Scientist: The target is a zinc/iron-chelating domain-containing protein: MLPIETNLNRIEKLSIQKENENFRFRNFLKRLDNRKIDKIVQRLHKEITNQIDCLECGNCCHSLTPIVTPEEITRLASMENMDEETFETLNLDIDRFQGSKFLKALPCKYLDGKKCTIYQDRPSDCHSYPHTHKWGFTRRTLSVISNYGICPIVFNIMENLKLELHYTDRPHS

The starting nanobody, numbered sequentially, is: QLQLVESGGGLVQAGGSMRLSCAASRNSVFYIMGWHRQAPGKQRELVAKIEDDDPDYADSVKGRFTISRDNTKNTVYLQMNSLKVEDTAVYYCAAQYGRIYGDYWGQGTQVTVSS

The predicted pose of the binder on its target:
């Protein structure tokens, strides 16, 4: 396994430099056995997340807006001593593709410094972010590329996956 | 500043075909791209989306419209076949960038289907 990279500025810079490489790697992954890829990524996810403290990072809370379920809306409104209609008006917007409700503030309203103030009660979407442990990794590779420059978990999974698959980038003119 | 630019609209006879294009003005990776439409006097409705490589369609266009994308050009296409007068609308491109929502629409392109 490569040394774990957690420097957010370096990750962001590398994401710009490797944008075309990552698109070519996505095309390479699409030709492979999805179940084999999922098993590799799930193992990498475990190994890498054991070495990264999300409470010391907080970067996704600056850039991403989590989906919230009706049950989570009820819970969050109650935690703020607020009726649901007021909570929704102040804090939520509606996704234009699926109609899901999401916390709209950037950075997230529950972010204090680098720490989520509701970490134990955070939405399930935050619990599972960056979703790299879920089956169907190769069906989400555009999302993976989008998160590559944001989340150290995603960055390290991608770089180690390239290594394990012996991927050599071959740009064309 | 991110822009979505639609092209390809116009006038077509019922039963005909038309292809819409939408390109992003910046080098951005979009997880979801898609098309909405708004007919006169109606609310804007989702017509088609493509999430990664997985298309999905409104029932009213399923089997007639095909969405596709070229990720190297940050472009989404809508191939519209067997057009009906009911398909007459302004068609708007939309995109979702990771989990970042911008309230961004293209300016729209008119599609008019004549009987």

Colleague: Every structure and outcome here is computed, with no experiment to confirm it.

Scientist: Tell me whether the binder edits Q96->R, R99->D and Y101->R, all in CDR3, affect binding.

Colleague: They seem to: predicted binding improves, and this mutant becomes the reference. Binder R96 adds a salt bridge to target D95. D99 trades contacts with target L64, T65 and D125 for hydrogen bonds to H131, S143 and N147. R101 loses the tyrosine's packing but bonds backbone to backbone with target S63. No edit can be credited alone.

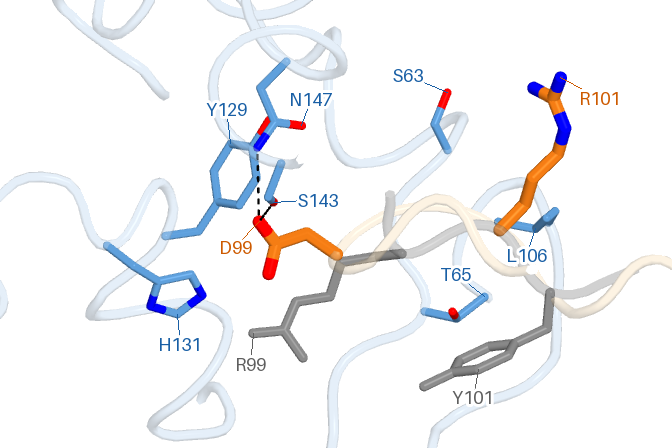
R99->D and Y101->R, with old side chains gray, new ones orange and target residues, including S63, S143 and N147, blue. Here and below, any dashes link polar atoms that lie close in one sampled model; a bond that most other predictions lack is treated as absent in the text.

Scientist: Is binding preserved with F30->M in CDR1, D52->R in CDR2 and D99->Y?

Colleague: No, it's predicted to fall sharply, with no reliable pose to inspect. Binder D52 pairs with target R26 and K30, which might repel arginine, but the other edits could also contribute.

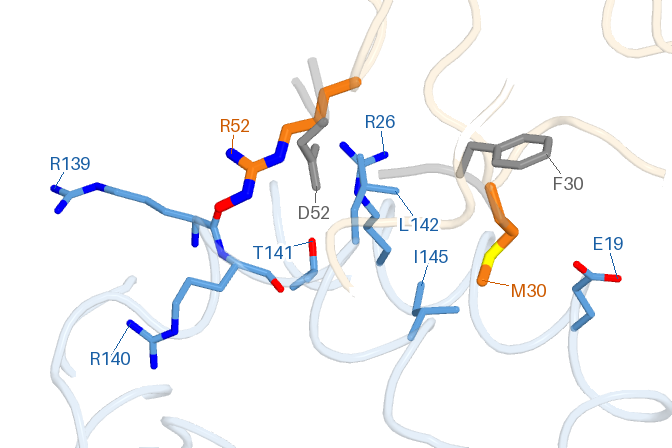
D52->R and F30->M, with target E19, R26 and L142.

Scientist: If the binder carried only D52->I, would binding get stronger?

Colleague: No, it would be expected to weaken greatly. Isoleucine still touches target L142, but loses the salt bridges to R26 and K30 and hydrogen bonds to the T141 and L142 backbone. That suggests this basic patch needs the carboxylate.

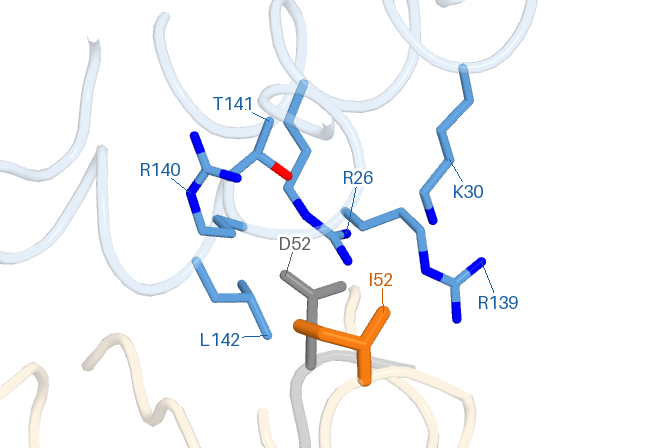
D52->I, with target R26, K30, T141 and L142.

Scientist: Any penalty from G34->Y in CDR1 with D52->L?

Colleague: Yes, a large predicted one. Y34 rests against target F97 and L52 against target F23, R26 and L142, but the pose shifts and the aspartate's salt bridges vanish again. Added hydrophobic contact apparently doesn't compensate.

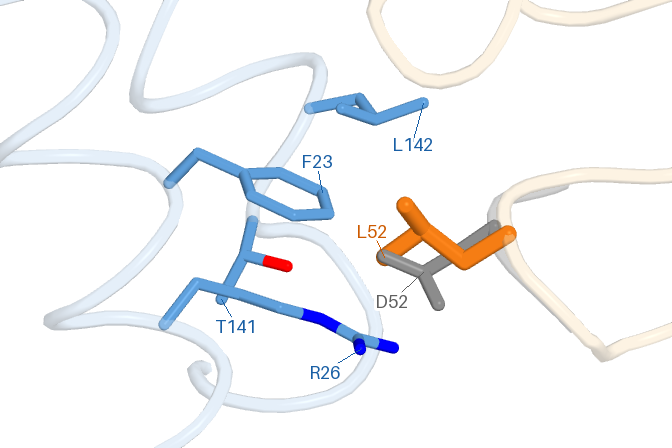
D52->L, with the old binder laid onto the new pose beside target F23, R26 and L142.

Scientist: Tell me whether D53->Y in CDR2 with A94->I in CDR3 affects binding.

Colleague: It seems to: modelled binding weakens greatly. Y53 gives up salt bridges to target R26 and K30, while I94 reaches target R96 as well as F97, and the binder moves. Lost charge or added bulk could be responsible.

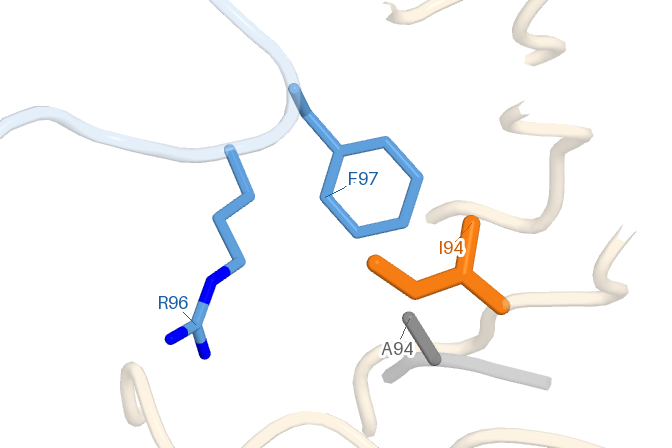
A94->I, with target R96 and F97.

Scientist: Is binding preserved with R96->Q and G102->Y in CDR3?

Colleague: Preserved and improved in the prediction, making this the reference. The restored Q96 hydrogen-bonds to target D95 in place of the salt bridge. Where glycine only grazes target T65, Y102 lies against T65, K104 and L106 and bonds to the K104 backbone. That added surface may help, though neither edit is isolated.

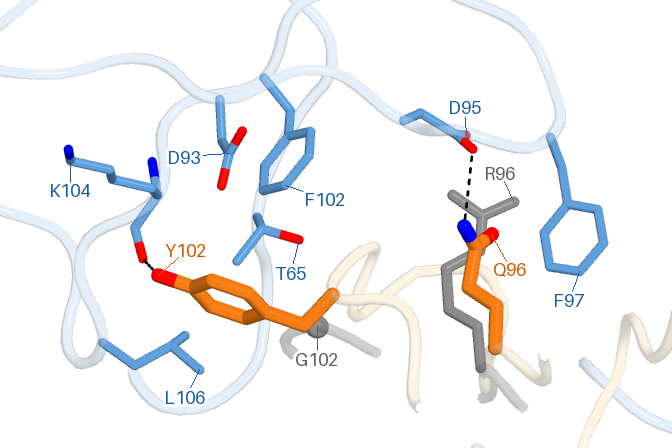
R96->Q and G102->Y, with target T65, D95, K104 and L106.

Scientist: If CDR3 carried A95->Y, would binding get stronger?

Colleague: Yes, it's predicted to, and this becomes the reference. Both side chains merely brush target F97, so local contacts don't explain the gain. It may be indirect: the pose shifts, binder F30 meets target E19 and F23, and binder V29 leaves target L142 and I145.

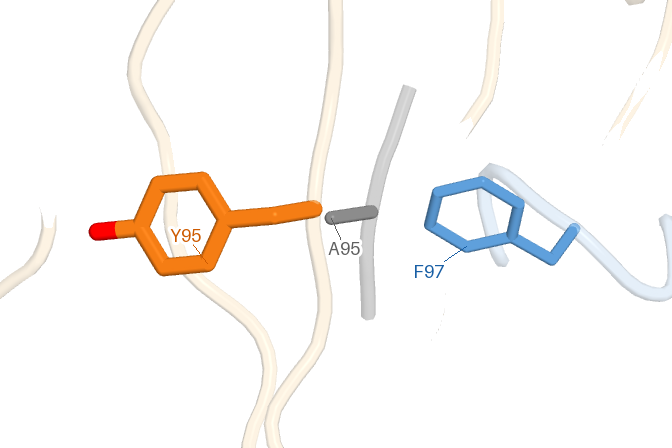
A95->Y, with target F97.

Scientist: Any penalty from I100->L and R101->G in CDR3?

Colleague: Yes, a heavy computed penalty. In the reference, R101 now hydrogen-bonds to target T65, pairs with D95 and leans on F102. Glycine holds none of these. L100 keeps target S146 but loses I150, and the pose changes, so both edits may matter.

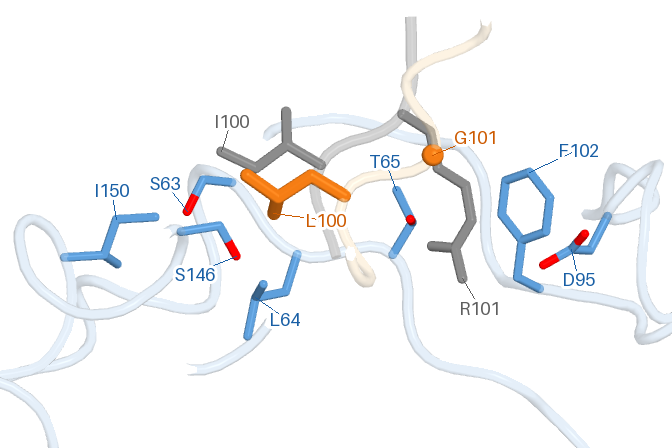
I100->L and R101->G, with target T65, D95, F102 and I150.

Scientist: Tell me whether G34->T, with Y97->F and Y104->P in CDR3, affects binding.

Colleague: It seems to: predicted binding drops steeply, and the binder's placement is uncertain. Proline might disrupt the backbone hydrogen bond from binder Y104 to target R96. But the mutant also removes a hydroxyl near target F23 and S146 and adds bulk near target F97.

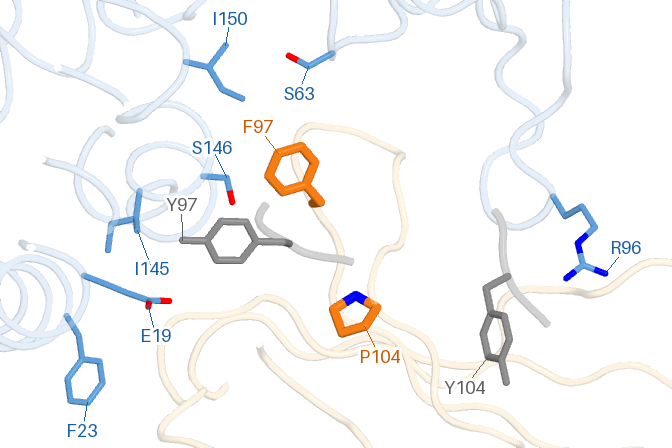
Y97->F and Y104->P, with target F23, R96 and S146.

Scientist: Is binding preserved with A94->Y, Q96->R and R101->S?

Colleague: No, it's much reduced in the prediction, and no trustworthy pose emerges. Arginine at binder position 96 appears in an earlier reference, so I suspect the shortened side chain at 101 or crowding at 94, beside target R96 and F97.

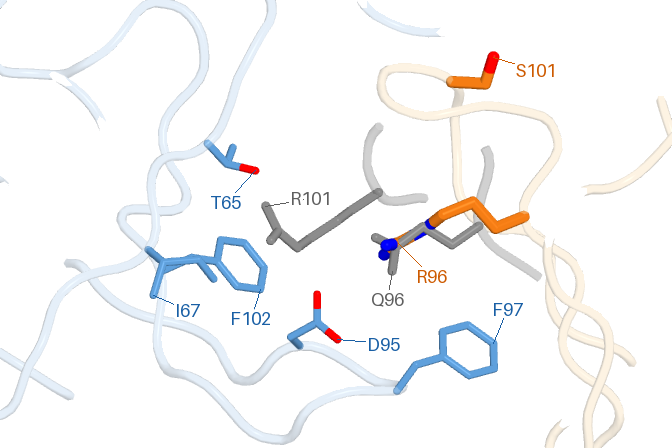
R101->S and Q96->R, laid onto the earlier design's pose, with target T65, D95 and F97.

Scientist: With F30->L and I32->L in CDR1, plus R101->L, would binding get stronger?

Colleague: No, it's expected to be far weaker. Without a dependable pose, the new contacts are unknown. Leucine cannot reproduce arginine's polar bonds to target T65 and D95, and the CDR1 edits might disturb packing against target F23 and F97.

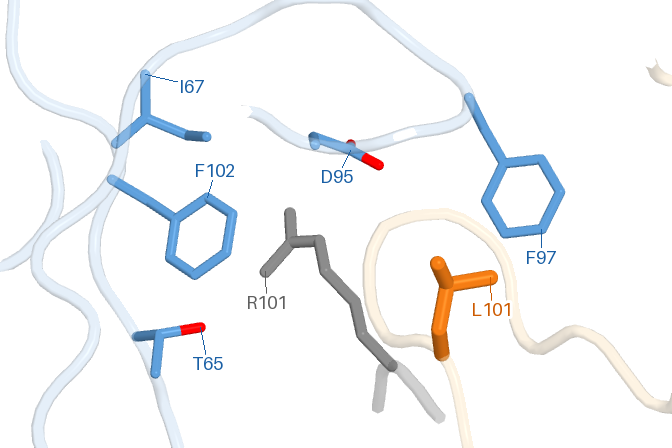
R101->L, with target T65, D95 and F102.

Scientist: Any penalty from I32->L, Q96->I and Y97->W?

Colleague: Yes, a severe one is predicted, with no settled pose to explain it. In the reference, binder I32 and Q96 both touch target F97, while binder Y97 meets target F23 and S146. Reshaping them together may spoil the fit.

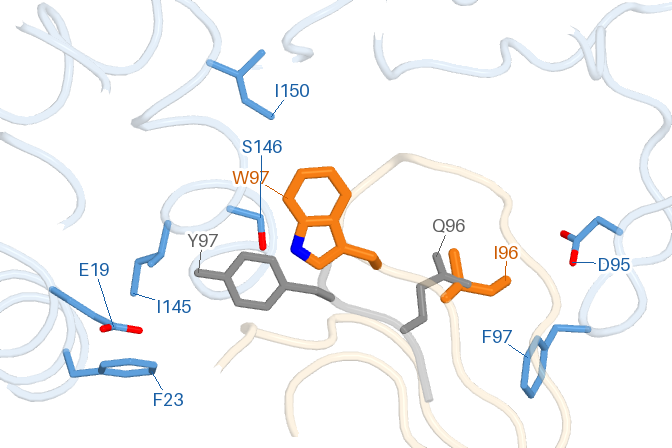
Y97->W and Q96->I, with target F23, F97 and S146.

Scientist: Tell me whether D99->S alone affects binding.

Colleague: It seems to: computed binding weakens, though less drastically. Serine keeps hydrogen bonds with target S143 and S146, but loses the bond to N147 and the packing against S143. Aspartate's longer reach probably suits this polar stretch of helix.

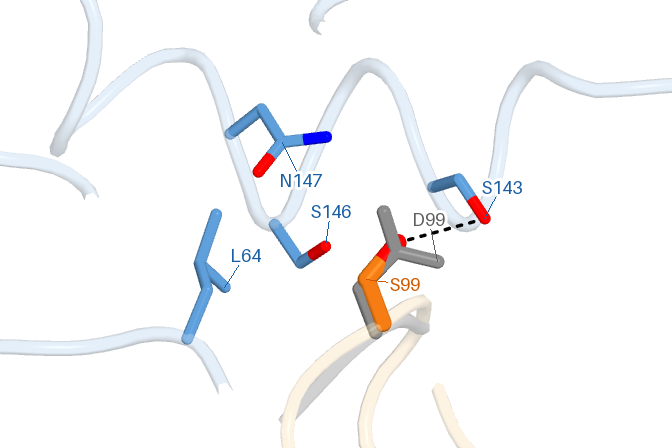
D99->S, with target S143, S146 and N147.

Scientist: Is binding preserved with R101->S alone?

Colleague: No, it's predicted to be greatly reduced. Serine scarcely reaches target D95 and loses T65 and F102. This isolates position 101, suggesting that arginine's length and charge matter.

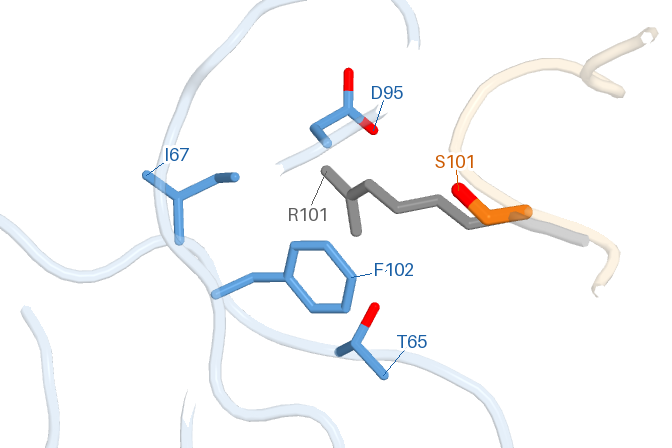
R101->S, with target T65, D95 and F102.

Scientist: If the binder carried R101->P, would binding get stronger?

Colleague: No, modelled binding weakens sharply instead. Proline sits against target T65, but offers neither arginine's hydrogen bonds nor a charge for target D95. Simple contact appears insufficient.

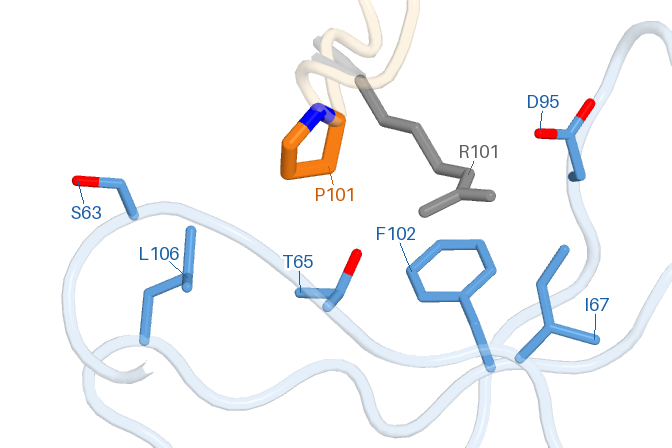
R101->P, with target T65, D95 and F102.

Scientist: Any penalty from F30->V and Y104->Q?

Colleague: None predicted, and no bonus either, so the reference stays. V30 keeps target F23 while losing E19, and Q104 retains the backbone hydrogen bond to target R96. Neither aromatic ring seems essential.

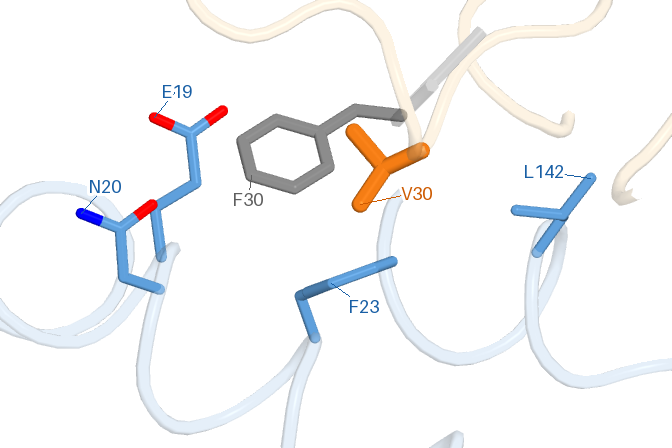
F30->V, with target E19 and F23.

Scientist: Tell me whether G34->W with Y104->Q affects binding.

Colleague: It seems to: predicted binding weakens greatly. Tryptophan presses against target R96 and F97, but binder I32 loses its packing there, and binder H36, K49 and Q104 lose hydrogen bonds to that loop. Since the previous mutant tolerates Y104->Q, crowding by tryptophan is the likelier cause.

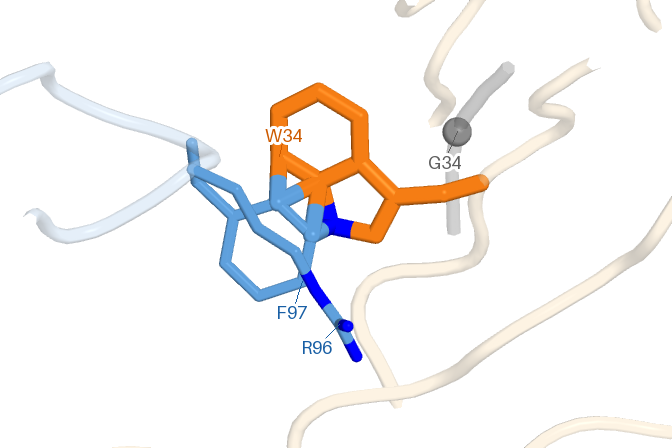
G34->W, with target R96 and F97.

Scientist: Which design is best overall?

Colleague: The reference carrying A95->Y, R99->D, Y101->R and G102->Y, with glutamine restored at 96. It has a confidently modelled interface and is predicted to bind far better than the start: QLQLVESGGGLVQAGGSMRLSCAASRNSVFYIMGWHRQAPGKQRELVAKIEDDDPDYADSVKGRFTISRDNTKNTVYLQMNSLKVEDTAVYYCAYQYGDIRYDYWGQGTQVTVSS

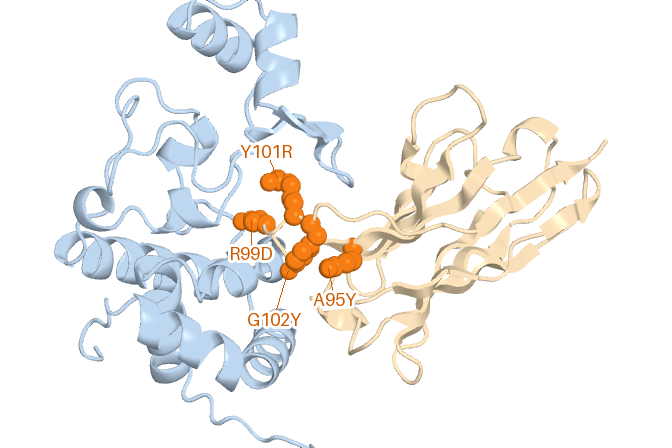
The final complex, with the target pale blue, the binder pale orange and side chains that differ from the start as orange spheres.

Scientist: What does this target want from a binder?

Colleague: The predictions favor well-placed charged and polar side chains: aspartate at 52 for target R26 and K30, arginine at 101 for target T65, D95 and F102, and aspartate at 99 for target S143 and N147. Single edits support each. They also favor tyrosine at 95, perhaps through the pose, and less certainly at 102, whose early side-chain contacts don't persist in the final complex.

Around target R96 and F97, they favor keeping the fit made by binder I32, H36, L46, K49, Q96 and W105. Binder positions 30 and 104 look more forgiving. They disfavor hydrophobic replacements at 52, short or uncharged side chains at 101 and, judging only from combined edits, extra bulk at 34 or 94.